Q: The target is dihydrofolate reductase from Bacillota.

Target sequence: MNIIAAADKNWGIGKDNRLLDHIPEDMKFFRETTKGKAVIMGKNTFLSFPNQKPLPNRLNIVLTHDESFAAEGISVCKSISDAVELAKKTYSDEDIFFIGGEAVYRDAVPFCDTAYITKIDNKYEADRFLVNFDELQDWSVKCEEMIKCESGLYITFVTYVKNK

Starting binder: MVYSVKELFRIAIEKVRAGKAKMSDFYDSLKKYDEKEFRELKKLFKEEIEKTEDPEEKKRLKSFYLDVVNSYYKLHYYYD

The predicted pose of the binder on its target:
């Protein structure tokens, strides 16, 4: 299964339940990579979506222990194992994506063999962080592509894979 | 309802200062704005934040402004 995230030079991923920056090229990559597939997220990540609408054309699974939490167009699970079991009814492992936040990413690493990490060539004030995949001994870079965004910002799309 | 940029700005500032602002009032407008309209809206918010002397009011305005920016980009790039 897959992690997909954007992180700054310090592996920051968010501040006050918001993205660190709004990068159209990365947002397009996220949409194109996950559309037609399954996405698993924490409650706060879902609540950060405008009008609390699920992402269209995807199976949206929200992880929470809040028994009262419900919304139209989502599936709610209490554990990653339950979310994975639900997603696997329709999707293969390569079509299942963990999309955040910090706690979900941390807990998802043992379930994943691939991580699509957009490395942002900047430093932001952050209060949420991703594990540093460059420090994980059982993960390595498969490929990477640097681009210059229209804003002038540099980003690198890095694919990490778990070593066999 | 869809507001012009200046109408949205005026309503939003009034509601933020009254402690009654809700992003849901503005999603329809933000979804319809083009890049020029969004740049104008950002400029109006930045100018108002800079003018605001009260630290707590300034903090509330900054927070709402960041929510406006977040919503604009997500509405335009995540939802077709």
């Amino acid at each position: 299964m897959n992690i997909i995230a954007a992180a700054d030079k310090n592996w920051g991923i968010g501040k006050d339940n918001r993205l660190l920056d709004h990068i159209p090229e990365d947002m397009k990559f996220f949409r194109e990579t996950t559309k037609g597939k399954a996405v698993i997220m924490g409650k706060n990540t879902f609540l950060s979506f405008p009008n609390q609408k699920p992402l269209p054309n995807r199976l949206n699974i929200v992880l929470t222990h809040d028994e009262s939490f419900a919304a139209e167009g989502i599936s709610v699970c209490k554990s990653i194992s339950d979310a994975v079991e639900l997603a696997k009814k329709t999707y293969s492992d390569e079509d299942i994506f963990f999309i955040g936040g910090e706690a979900v990413y941390r807990d998802a690493v043992p379930f994943c063999d691939t991580a699509y990490i957009t490395k942002i060539d900047n430093k932001y004030e952050a209060d949420r962080f991703l594990v540093n995949f460059d420090e994980l001994q059982d993960w390595s870079v498969k490929c990477e592509e640097m681009i210059k965004c229209e804003s002038g910002l540099y980003i690198t799309f890095v694919t990490y894979v778990k070593n066999k | 309802m869809v507001y012009s940029v200046k109408e949205l700005f005026r309503i939003a500032i009034e509601k933020v200062r009254a402690g009654k602002a809700k992003m849901s009032d503005f999603y329809d407008s933000l979804k319809k704005y083009d890049e020029k309209e969004f740049r104008e809206l950002k400029k109006l918010f930045k100018e108002e934040i800079e003018k605001t002397e009260d630290p707590e009011e300034k903090k509330r305005l900054k927070s709402f402004y960041l929510d406006v920016v977040n919503s604009y980009y997500k509405l335009h790039y995540y939802y077709d």

A: The structures and binding effects here, however plausible, are computed rather than measured.

Q: How is predicted binding affected by mutating binder tyrosine 78 to glutamate and tyrosine 79 to lysine?

A: Very negatively. In the parent, Tyr78 lies against target Met27, Phe30 and Leu55, while Tyr79 meets Pro50, Leu55 and Pro56 and hydrogen-bonds to the Lys53 backbone. The variant has no reliable pose. Charges probably suit this greasy surface poorly.

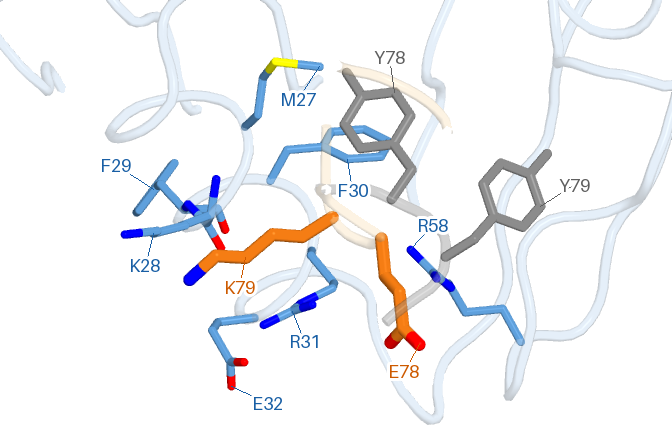
Glu78 and Lys79 overlaid on the parent's pose near target Met27, Phe30 and Arg31, with old side chains gray, new ones orange and target residues blue. In every panel, a dashed line is a polar contact in that particular model; the text counts only contacts that most of the models share.

Q: What does valine 69 to leucine do?

A: It boosts predicted binding, and this variant becomes the parent. Val69 rests against target His22, whereas Leu69 only grazes it, so the contacts don't explain the gain.

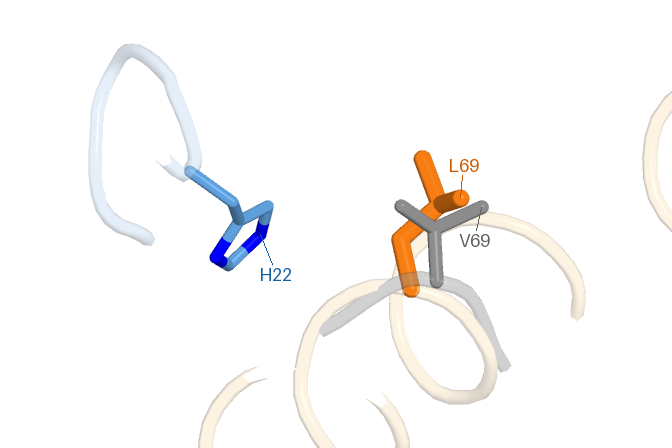
Valine 69 to leucine beside target His22.

Q: Serine 24 to aspartate, tyrosine 27 to histidine and tyrosine 73 to phenylalanine: tighter, looser or the same?

A: Much looser, by prediction, with no dependable placement. The parent's Ser24 brushes target Asn51, Tyr27 touches Pro50 and bonds to the Asn51 backbone, and Tyr73 covers His22 and Met27. No single mutation can be blamed.

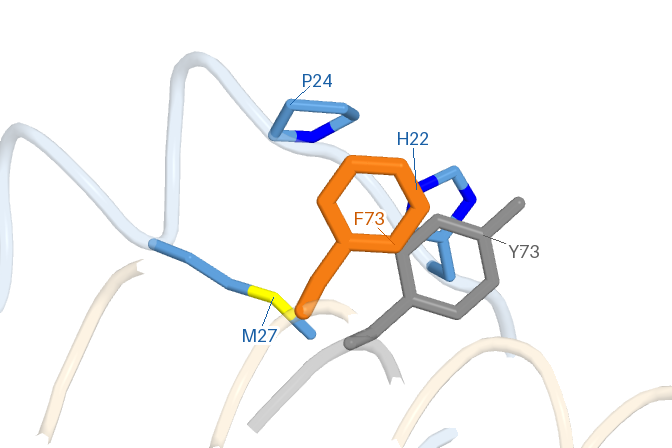
Tyrosine 73 to phenylalanine near target His22, Pro24 and Met27.

Q: Is the histidine 76 to aspartate variant a stronger binder?

A: No, it is predicted to be far weaker, and its position is uncertain. His76 only skims target Arg31, so lost contacts hardly account for this.

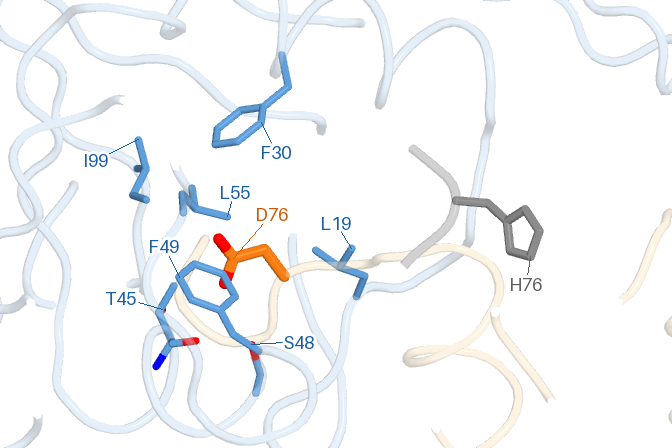
Histidine 76 to aspartate overlaid on the parent's pose, with target Leu19, Phe30, Phe49 and Leu55.

Q: Might lysine 74 to glutamate be expected to bind more poorly?

A: Yes, much poorer binding is expected. Lys74 hydrogen-bonds to target Ser48, including its backbone, and leans on Pro50. The variant finds no convincing pose, perhaps because a carboxylate is unwelcome beside a backbone carbonyl and a nonpolar ring.

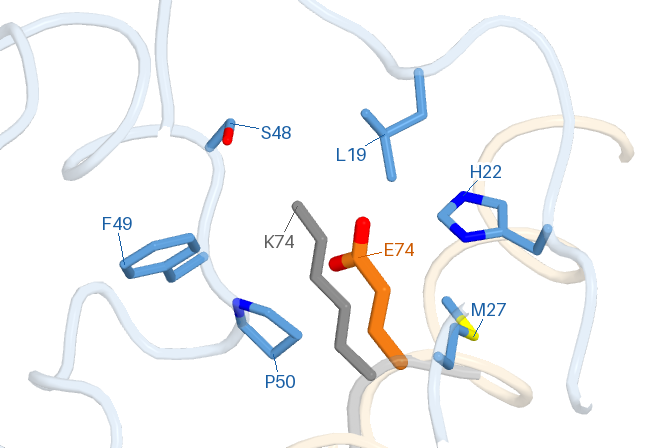
Lysine 74 to glutamate near target Leu19, Ser48 and Pro50.

Q: Do asparagine 70 to glutamine and tyrosine 72 to tryptophan give better affinity than the parent has?

A: Yes, better predicted affinity, and both carry forward. Asn70 touches target His22 and bonds to the Ser48 backbone. The longer Gln70 keeps His22, reaches Arg18 and bonds to the Leu19 backbone instead. Neither residue at 72 makes lasting target contact, but the two mutations' effects can't be separated.

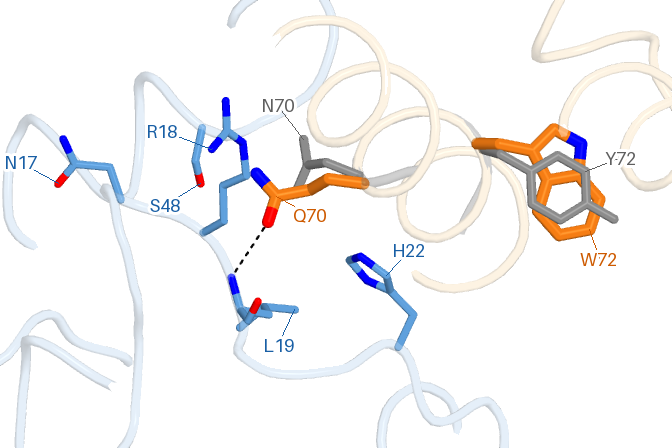
Asparagine 70 to glutamine and tyrosine 72 to tryptophan, with target Arg18, Leu19, His22 and Ser48.

Q: How do serine 63 to lysine and aspartate 67 to glutamate affect binding?

A: Very negatively in the prediction, which yields no trustworthy pose. Both parent residues hold target Arg18, Ser63 by hydrogen bonds and Asp67 by a salt bridge. Lysine may repel the arginine, and glutamate's extra length may misplace the negative charge.

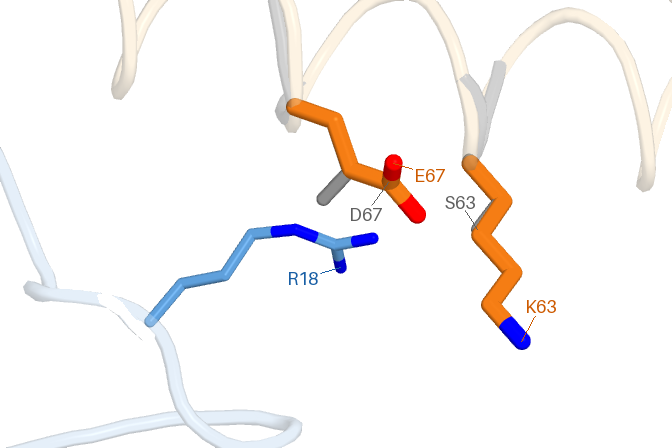
Serine 63 to lysine and aspartate 67 to glutamate overlaid on the parent's pose at target Arg18.

Q: Briefly, how does leucine 66 to tryptophan change binding?

A: It sharply erodes predicted binding. Leu66 sits against target Arg18, and Trp66 reaches His22 as well. The added contact doesn't help, possibly because the bulky ring crowds this loop.

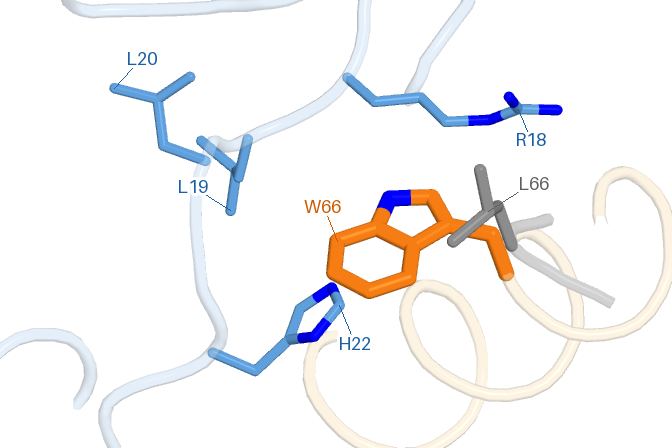
Leucine 66 to tryptophan near target Arg18 and His22.

Q: What's the verdict on tyrosine 27 to glutamine, tyrosine 73 to leucine and tyrosine 79 to isoleucine?

A: Far looser predicted binding, without a credible pose. The binder gives up the rings covering target Pro50 and Asn51, His22 and Met27, and Lys53 through Pro56. The smaller replacements probably can't fill those surfaces.

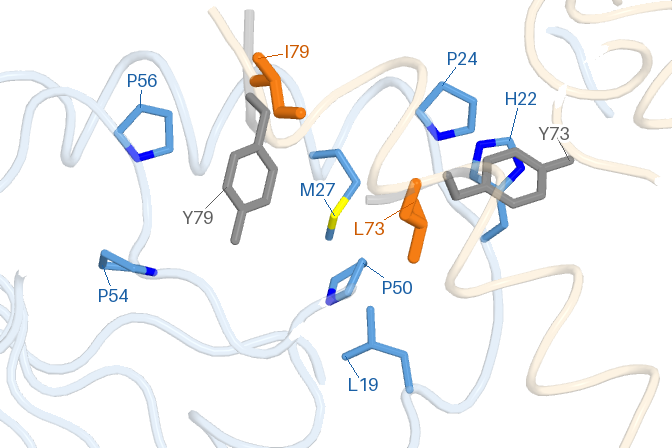
Tyrosine 73 to leucine and tyrosine 79 to isoleucine near target His22, Met27, Pro50 and Pro56.

Q: Does leucine 66 to lysine make a stronger binder?

A: No, it is predicted to bind about as well, and the parent stays. Lys66 lies along target Arg18 as leucine does, its flexible carbon chain presumably standing in while the charge points away.

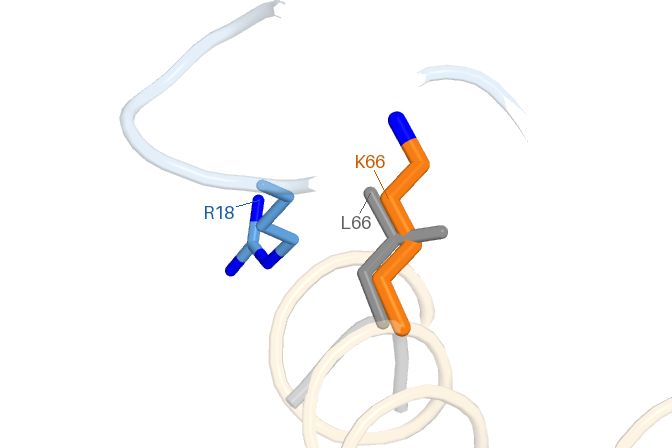
Leucine 66 to lysine beside target Arg18.

Q: Might leucine 66 to aspartate, glutamine 70 to aspartate and lysine 74 to isoleucine weaken binding?

A: Yes, poorer binding is expected. Asp66 still touches target Arg18, but Asp70 trades glutamine's Arg18 contact and Leu19 backbone bond for a hydrogen bond to His22. Ile74 keeps Pro50 but cannot bond to Ser48. Binder Tyr79 also slips from Pro50 toward Pro54.

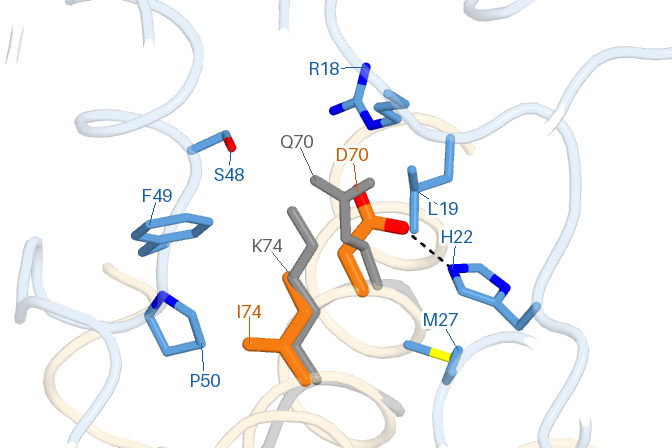
Glutamine 70 to aspartate and lysine 74 to isoleucine near target Arg18, His22, Ser48 and Pro50.

Q: Does tyrosine 77 to aspartate improve on the parent's affinity?

A: No, predicted affinity is far poorer, and no clear binding mode emerges. Tyr77 spreads across target Pro24, Met27 and Lys28, a surface that a short, charged side chain probably cannot cover.

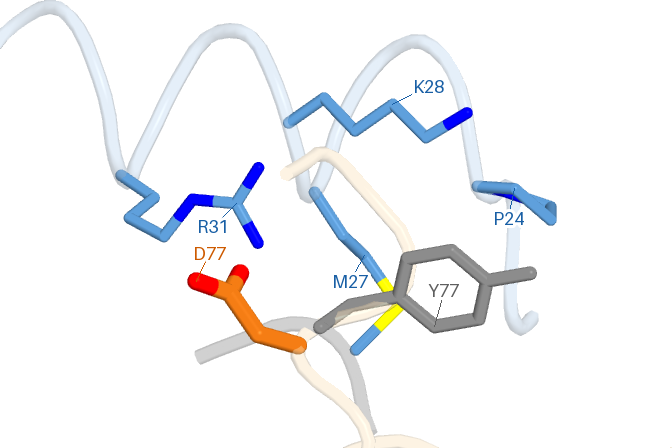
Tyrosine 77 to aspartate overlaid on the parent's pose near target Pro24, Met27 and Lys28.

Q: How is binding affected by leucine 66 to tyrosine with tyrosine 73 to methionine?

A: Very negatively, as modelled. Tyr66 keeps target Arg18, adds His22 and bonds to the Leu19 backbone, while binder Gln70 loses that bond and its Arg18 contact. Met73 retains His22 and Met27 and adds Pro24. A ring at 66 may displace Gln70, though losing Tyr73 could also matter.

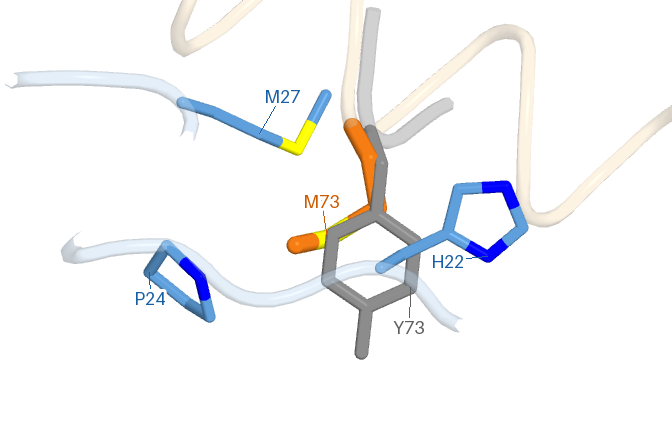
Tyrosine 73 to methionine near target His22, Pro24 and Met27.

Q: In short, what does tyrosine 78 to tryptophan do?

A: It boosts predicted binding and joins the parent. Trp78 preserves tyrosine's contacts with target Met27, Phe30, Leu55 and Arg58, reaches Leu19 and hydrogen-bonds to the Met27 backbone. Binder Tyr79 also gains Pro54. The larger ring seems to fill this hydrophobic pocket better while offering an NH donor.

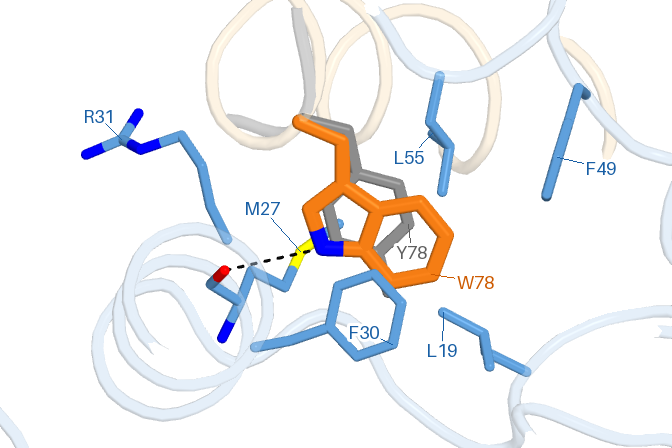
Tyrosine 78 to tryptophan among target Leu19, Met27, Phe30 and Leu55.

Q: Lysine 43 to arginine, leucine 69 to valine and lysine 74 to methionine: tighter, looser or the same?

A: Tighter, by prediction, and all three are kept. Met74 gives up lysine's bond to target Ser48 but holds Leu19 and Pro50 and adds Phe49, plausibly a better hydrophobic match. Residue 43 has no persistent target contact, residue 69 still just brushes His22, and binder Trp78 loses Leu19 and Arg58. The credit can't be assigned to methionine alone.

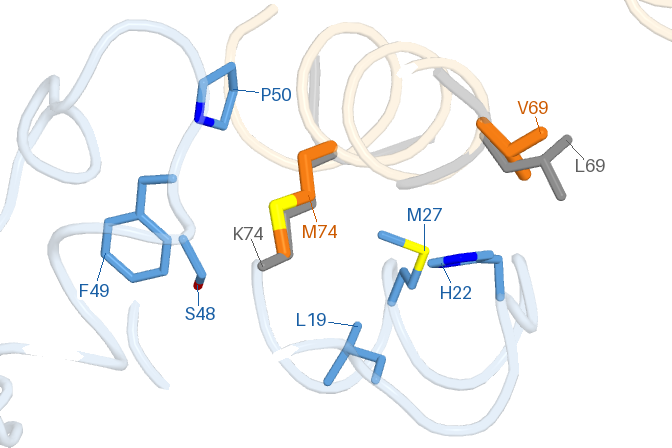
Lysine 74 to methionine and leucine 69 to valine near target Leu19, His22, Phe49 and Pro50.

Q: Is the variant with tyrosine 27 to tryptophan and glutamine 70 to threonine stronger?

A: No, it is predicted to be weaker. Trp27 still meets target Pro50 and Asn51 but lacks tyrosine's bond to the Asn51 backbone. The shorter Thr70 bonds to His22 and loses Arg18 and Leu19. Binder Leu75 and Tyr79 leave Pro50 as Ser71 arrives there, suggesting a less favorable seating.

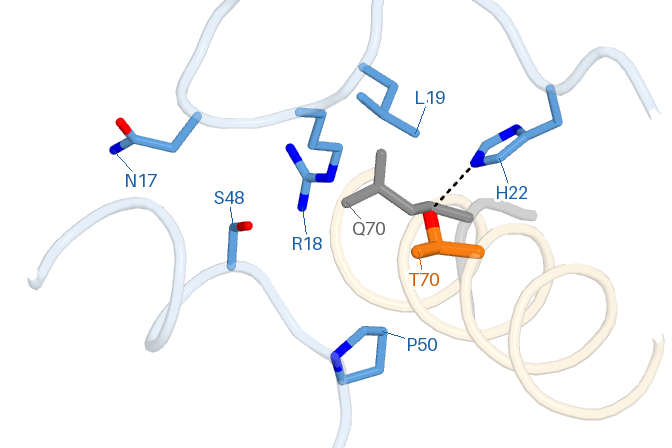
Glutamine 70 to threonine near target Arg18, Leu19 and His22.

Q: Might leucine 75 to aspartate, tyrosine 77 to phenylalanine and tyrosine 79 to arginine bind more poorly?

A: Yes, much poorer binding is expected. Phe77 keeps tyrosine's contacts, but Asp75 pulls back from target Pro50, and Arg79 retains only Pro56 of the proline-rich loop. Binder Tyr27 and Trp78 also lose their bonds to the target's backbone. The new charges are the likelier cause.

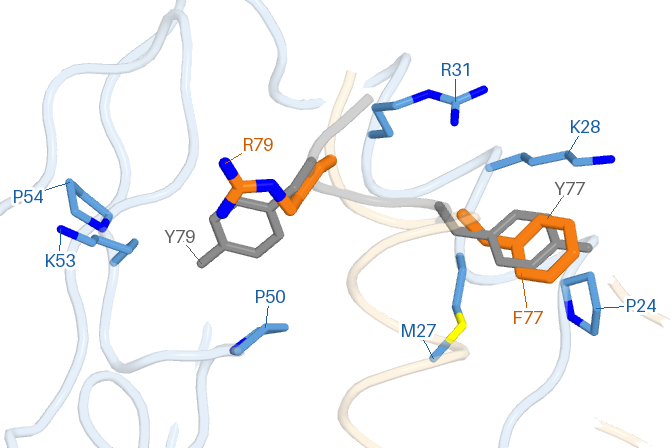
Tyrosine 77 to phenylalanine and tyrosine 79 to arginine near target Pro24, Met27, Pro50 and Lys53.

Q: Which design comes out best?

A: The one carrying Arg43, Gln70, Trp72, Met74 and Trp78, with valine restored at 69. It is predicted to bind far better than the start, with a confidently modelled interface.

Final binder: MVYSVKELFRIAIEKVRAGKAKMSDFYDSLKKYDEKEFRELKRLFKEEIEKTEDPEEKKRLKSFYLDVVQSWYMLHYWYD

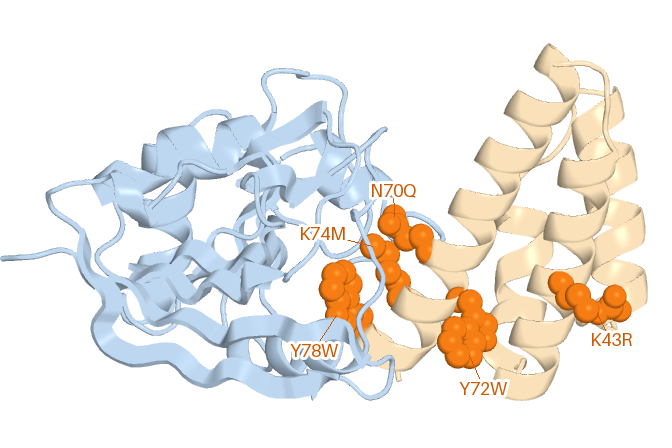
The final complex, with the target pale blue, the binder pale orange and side chains that differ from the start as orange spheres.

Q: What does this target want from a binder?

A: The predictions favor an aromatic, hydrophobic end to the binder's fourth helix. Tyr73 and Tyr77 cover the target around Met27, and Trp78 fills the pocket at Phe30 and Leu55. Met74, Leu75 and Tyr79 gather around target Pro50, joined by Tyr27 from the second helix.

They also favor polar side chains of the right reach at the edges: Ser63 and Asp67 for target Arg18, Gln70 for the Leu19 backbone, and Asp80 for a salt bridge with Arg31. Position 66 accepts leucine or lysine.

They disfavor large rings at 66, shorter side chains at 70, acids at 74 through 78 and positive charge at 79, though several of these lessons rest on combined mutations.